Mutating a minibinder against a VCBS repeat-containing protein

The target is a VCBS repeat-containing protein from an Elusimicrobiota bacterium, possibly just one domain of it.

Target sequence: MKYSYQVVLPAGMRAALKEYSPAFRIFGIEDYDEEFKKSVPLTFSSTACYSAVFTDLNGDGRADAVLFGEADLWVEGLTGEGKWEHFPGLAVLSEGTTRYQIVPVLQAVANRPVRMSLKMLSAGKGVAVWNGKEILLKDNDIGLFLGRTEVSVYRWDTEESKFAYIDTVKQDTIK

Starting binder: EEYTIILFLADVETKSGRKAQAVVFAELDENGKVVGFEVSEIFYLEEEEEEEEEIEVTGVYIEDGEFKVDVKLLKKKQ

Computed backbone of the complex, before any changes:
Amino acid sequence: MKYSYQVVLPAGMRAALKEYSPAFRIFGIEDYDEEFKKSVPLTFSSTACYSAVFTDLNGDGRADAVLFGEADLWVEGLTGEGKWEHFPGLAVLSEGTTRYQIVPVLQAVANRPVRMSLKMLSAGKGVAVWNGKEILLKDNDIGLFLGRTEVSVYRWDTEESKFAYIDTVKQDTIK
Amino acid sequence: EEYTIILFLADVETKSGRKAQAVVFAELDENGKVVGFEVSEIFYLEEEEEEEEEIEVTGVYIEDGEFKVDVKLLKKKQ
């Protein structure tokens, strides 16, 4: 069976995203590599669905969204000259019933076709790719799955109101 | 032809004023009609003191370009 896949956000989240990054576009099924989709089939889960994860990241009881997509953002350099960069991940955090905070999760450029997907991780252990050390994973850690071998791990830091890169772990060592 | 899968988050308020958010996968046919759905998660908002009330999503529809859900309250004794 063949799927076309789309993520649709509530109007409030869409408005907040448009205000933050008018060009941001959530990756759809056509953006993903065909072989990647075969090896990482779509699941009907709020925690493992290619371009979106819904969970309560900031502890306010409301669902937050982590979105995988792209936008062209102008980034100025030290000399005042800038360049356009693709911004491949955004988190939309609820702040009460009517407001949203937009926070970048990733600051890397993603090339097409896309061979990465989002998945929420559970507390547990992973083994670091670089040095084999054990990495402790926490509930609601965000995993960026890089094909079949590696997962880059990001964690929400409430005190700093930002995501931190934790490590990259071997995929076969985590759940 | 090919099915369209829509992942969406819907705000829900019951007649009793209970607020929740539902994460839903909807299946659309080639005409854009909802032909199936599966609920992935329900986030119950605010005071969870009344754990007796559960929400069941009974339908998915589109209104003014927005995906919405029909719900039914399920009550459990003790």

All structures and binding effects described here are computed, and none has been measured.

1. The first trial is I6T+F43Y. On the binder's first strand, I6 lies against target Q6 and V8, while F43 on the third strand rests on target T55 and A63. The pair ranks better than the start and becomes the running best. T6 keeps both neighbours and adds a hydrogen bond to target Q6. Y43 keeps its ring contacts and also hydrogen-bonds to the backbone of target D56, although a salt bridge from binder D11 to target R62 disappears. Each new hydroxyl finds a polar partner, which plausibly explains the gain, but the credit cannot be divided between them.

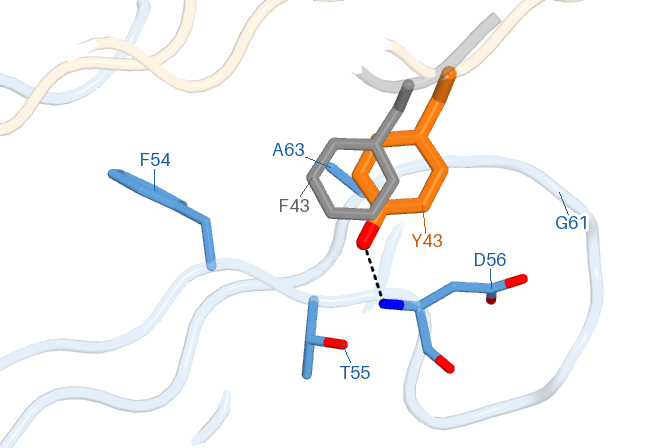
F43Y beside target F54, T55, D56, G61 and A63, with the old side chain in gray, the new one in orange and the target's residues in blue. Dashes in these pictures mark polar contacts in a single prediction; the discussion ignores those that don't recur across predictions.

2. Next comes E1L+E27R. The binder's N-terminal E1 only grazes target K2. E27, on the second strand, now hydrogen-bonds to target Y3 and leans on both that ring and target F44. The predicted affinity is essentially unchanged, so neither mutation is kept. L1 is as loosely engaged as E1, and R27 gives up target Y3 for a hydrogen bond to the backbone of target F44. This may be an even trade of one polar contact for another.

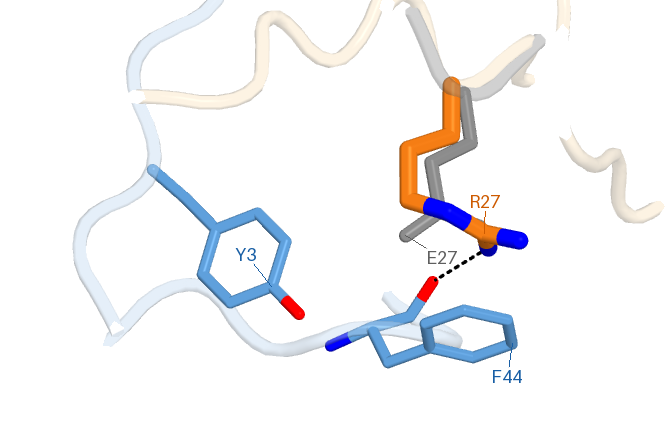
E27R with target Y3 and F44.

3. E1S alone shortens that terminal glutamate, whose only contact is its brush with target K2. This design scores above the running best and replaces it, so I6T+F43Y+E1S is carried forward. S1 also hardly reaches target K2. Elsewhere, binder Y43 picks up target G61 and binder T6 loses target V8. These contacts offer no clear explanation for the improvement.

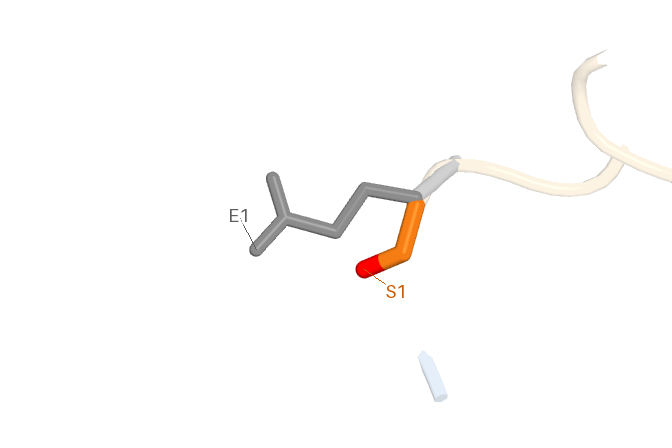
E1S, with no target residue close enough to be drawn.

4. L7Q+E38D changes the binder's first and third strands. L7 pairs its backbone with target Q6 and V8 and sets its side chain against target C49, A52 and F54, while E38 lies on target F44. The combination is predicted to bind more weakly and is dropped. Q7 keeps the strand pairing and adds hydrogen bonds to target Y5 and the backbone of target A52, but loses C49. D38 still touches target F44. A polar amide among greasy side chains is the likelier culprit, though this trial cannot separate the mutations.

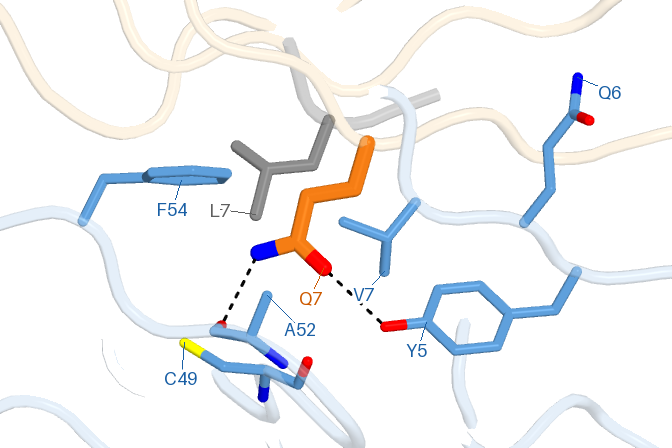
L7Q among target Y5, Q6, V7, C49, A52 and F54.

5. F37Y+F67W enlarges two binder aromatics. F37, on the third strand, just skims target F44, and F67, on the fifth, sits against target V8. Predicted affinity falls sharply, and both phenylalanines stay. Y37 has no stable contact with the target, while W67 still meets target V8 but gains no new partner. Some packing by binder E2, F25 and Y43 also goes. The larger rings may disturb how the binder sits, but the contacts say little about why the loss is so big.

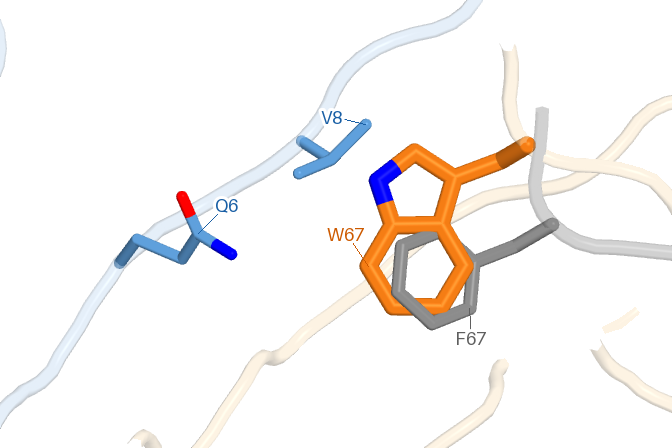
F67W next to target Q6 and V8.

6. In L9A+Y43F, both side chains get smaller. Binder L9, on the first strand, touches target P10, F54 and A63. Binder Y43 covers target T55, D56, G61 and A63 and hydrogen-bonds to the D56 backbone. The result ranks far worse and is discarded. A9 no longer reaches target A63, and F43 loses both the hydrogen bond and target G61. Thinner hydrophobic packing and a missing polar anchor in the same region could each contribute.

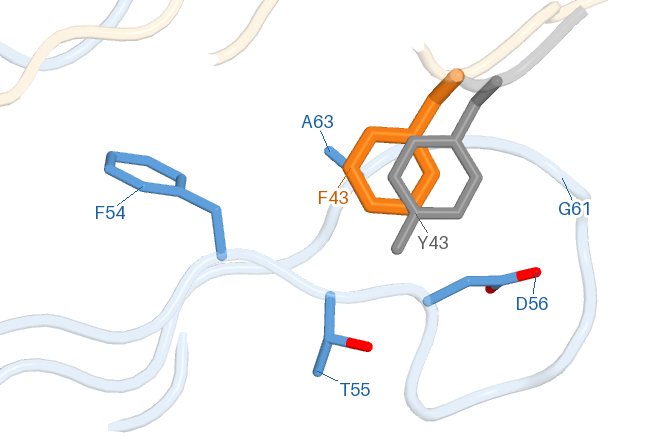
Y43F with target F54, T55, D56, G61 and A63.

7. L7V is a single mutation of the binder leucine that nestles against target C49, A52 and F54. It scores far below the running best, so leucine remains. V7 preserves the backbone pairing and touches target Y5, V7 and F54, but lets go of C49 and A52. Valine is hydrophobic and normally comfortable in a strand, so the likely problem is shape: it branches close to the backbone and is too short to fill leucine's space.

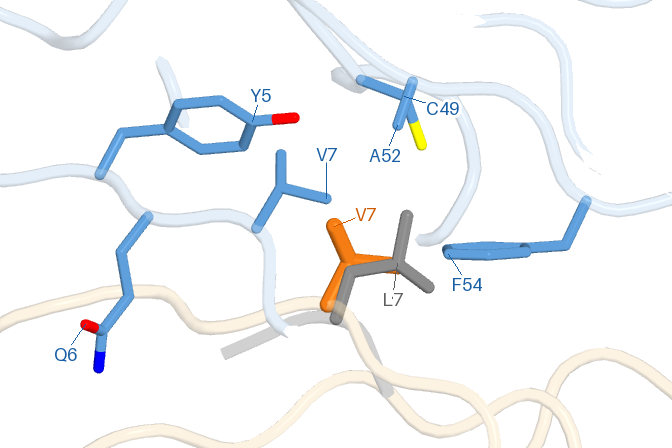
L7V among target Y5, Q6, V7, C49, A52 and F54.

8. I5F+L45F introduces two rings. Binder I5 pairs its backbone with target S4 and Q6 and packs against target Y3 and F44, while binder L45, in a loop, rests on target R62. The design is expected to bind much more weakly and is set aside. F5 retains those contacts and adds target L42, and F45 still lies on target R62. Meanwhile, binder E2, T4 and F25 lose their packing on target Y3, Y5 and T47, respectively. A bulky ring at position 5 might crowd the paired strands, but either mutation could be responsible.

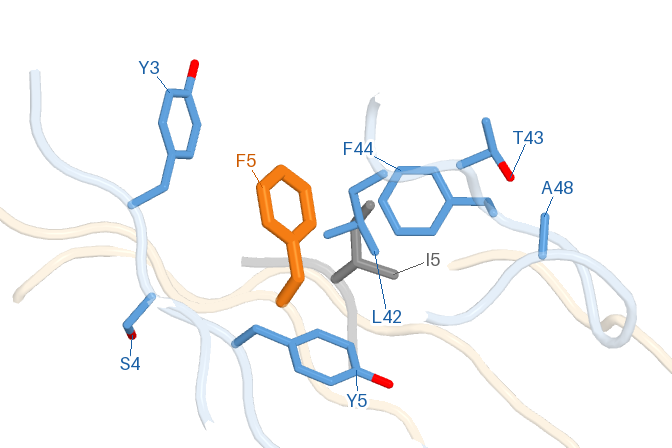
I5F with target Y3, S4, Y5, L42, T43, F44 and A48.

9. L7Q now appears alone, again replacing the leucine that contacts target C49, A52 and F54. It ranks worse and is not kept. As in trial 4, Q7 hydrogen-bonds to target Y5 and the A52 backbone while losing C49, so this mutation is enough to produce a predicted loss. Burying an amide means stripping away its water, and the new bonds apparently do not repay that cost and the lost hydrophobic fit.

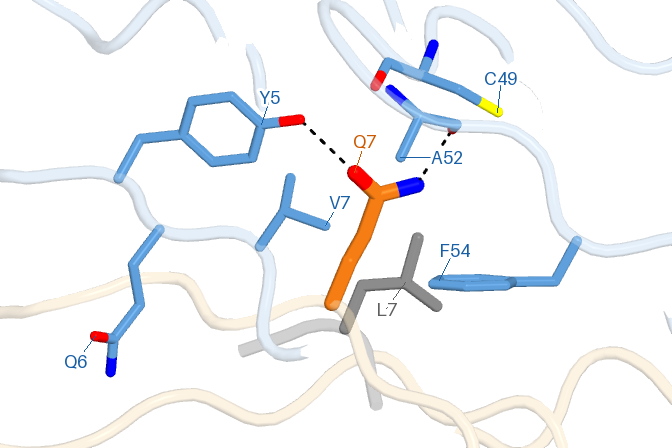
L7Q with target Y5, Q6, V7, C49, A52 and F54.

10. E38D also runs alone, shortening the binder glutamate that lies along target F44. It scores about level with the running best, which stays as it is. D38 still contacts target F44, so the exact length of this acidic side chain seems to matter little. Together with trial 9, this points to L7Q as the source of the loss in trial 4.

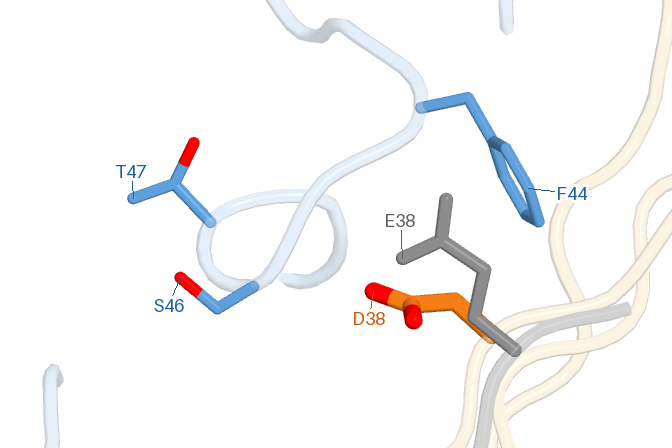
E38D near target F44, S46 and T47.

11. E38Q+F67A removes the charge from binder E38, which touches target F44, and the ring from binder F67, which touches target V8. Predicted affinity falls a long way, and the pair is rejected. Q38 makes no lasting contact, and A67 scarcely reaches target V8. A new backbone hydrogen bond between binder L9 and target V8 does not rescue the design. Uncovering the valine is a plausible cost, but E38Q may share the blame.

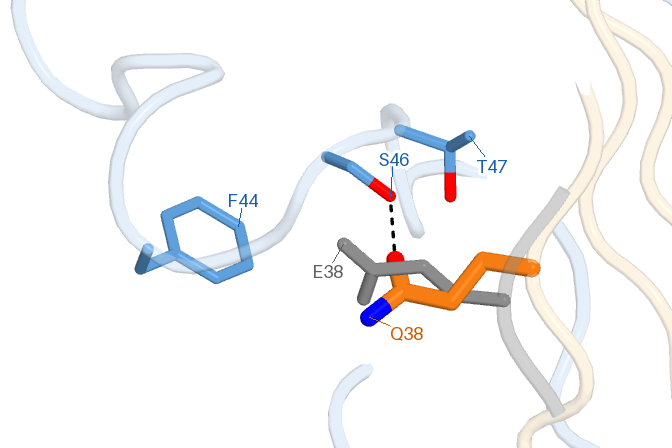
E38Q near target F44, S46 and T47.

12. F37Y+Y43F adds a hydroxyl to one binder ring and takes it from another. F37 has only a glancing contact with target F44, whereas Y43 spreads over target T55, D56, G61 and A63 and bonds to the D56 backbone. This version scores below the running best and goes no further. Y37 remains marginal, while F43 again loses the hydrogen bond and target G61. That fits a useful role for the hydroxyl at position 43, although F37Y also appeared in a weaker design and neither mutation is isolated.

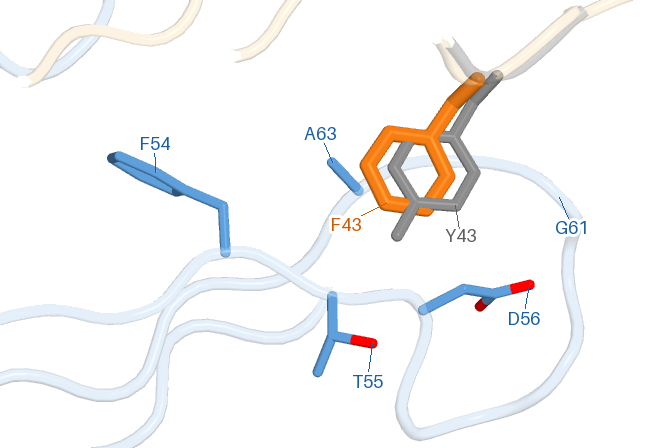
Y43F beside target F54, T55, D56, G61 and A63.

13. E27M+L45Q replaces binder E27, which hydrogen-bonds to target Y3 and touches Y3 and F44, and binder L45, which leans on target R62. The design ranks about the same, leaving the running best in place. M27 packs against both target rings without the hydrogen bond, and Q45 only brushes target G61 and R62. Unless opposing effects cancel, neither that bond nor the leucine's contact seems essential.

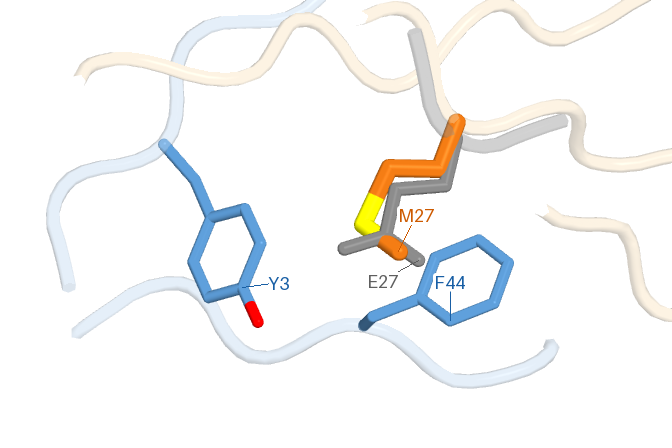
E27M with target Y3 and F44.

14. L7W+E38D puts tryptophan where binder L7 meets target C49, A52 and F54, and shortens binder E38 beside target F44. The pair is predicted to bind far more weakly and is not adopted. W7 keeps leucine's partners and adds target V7 and T47, but binder F25 loses T47 and D38 slips almost clear of F44. Since E38D alone was neutral, tryptophan is the main suspect. It probably overfills the site, so touching more residues need not mean fitting better.

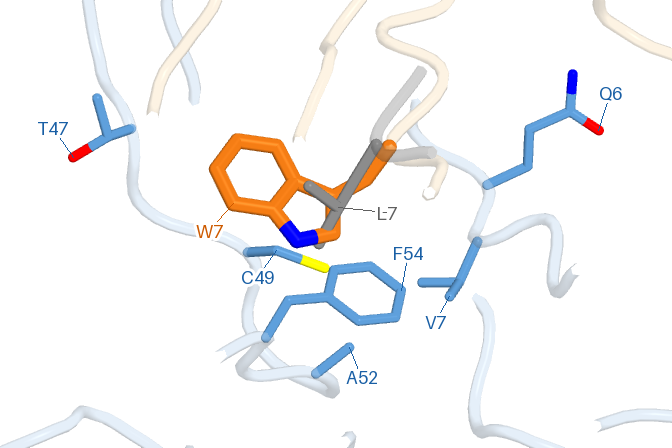
L7W among target Q6, V7, T47, C49, A52 and F54.

15. I5K+F25Y alters binder I5, which packs against target Y3 and F44, and binder F25, which meets target T47 from the second strand. The combination ranks worse and is left behind. K5 keeps the backbone pairing and both rings, and also reaches target Y5 and A48. Y25 loses T47 and only skims target F44, S45, S46, A48 and C49. A charge in a largely nonpolar spot could hurt, as could the looser seating of the ring at position 25.

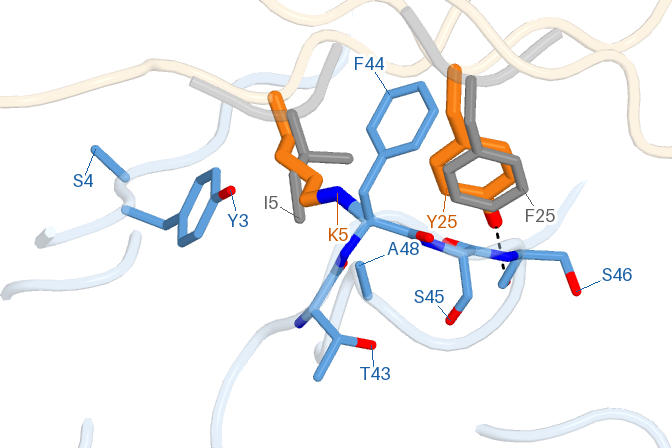
I5K and F25Y with target Y3, S4, T43, F44, S45, S46 and A48.

The overall best is the design from trial 3, carrying E1S+I6T+F43Y. It ranks far better than the start, and its interface is predicted with confidence.

Final binder: SEYTITLFLADVETKSGRKAQAVVFAELDENGKVVGFEVSEIYYLEEEEEEEEEIEVTGVYIEDGEFKVDVKLLKKKQ

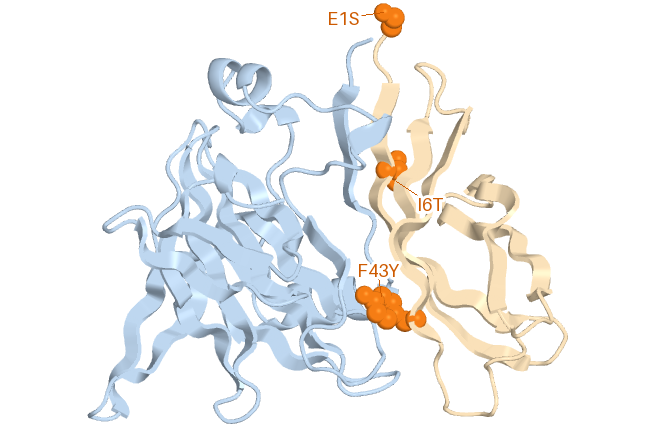
The whole final complex, with the target in pale blue, the binder in pale orange and the side chains that differ from the start as orange spheres.

The predictions favor a binder that pairs its first strand with the target's N-terminal strand, using the backbones of binder Y3, I5 and L7 against target K2, S4, Q6 and V8. The clearest side-chain preference is leucine at binder position 7, against target C49, A52 and F54. Shorter, bulkier and polar replacements all rank worse.

Around that core, the predictions favor keeping the binder's hydrophobic side chains as they are: I5 on target Y3 and F44, L9 on P10, F54 and A63, F25 on T47, and F67 on V8. They also favor hydroxyls at binder T6 and Y43, which bond to target Q6 and the D56 backbone. All of these preferences rest on paired mutations, so they are less certain. Serine at binder position 1 is expected to help, for no evident reason.

Binder position 27 appears tolerant, position 38 accepts either acid, and position 45 seems to accept glutamine. The main things to avoid are resizing the well-packed hydrophobic residues and placing polar groups among them, even when the change adds contacts or hydrogen bonds.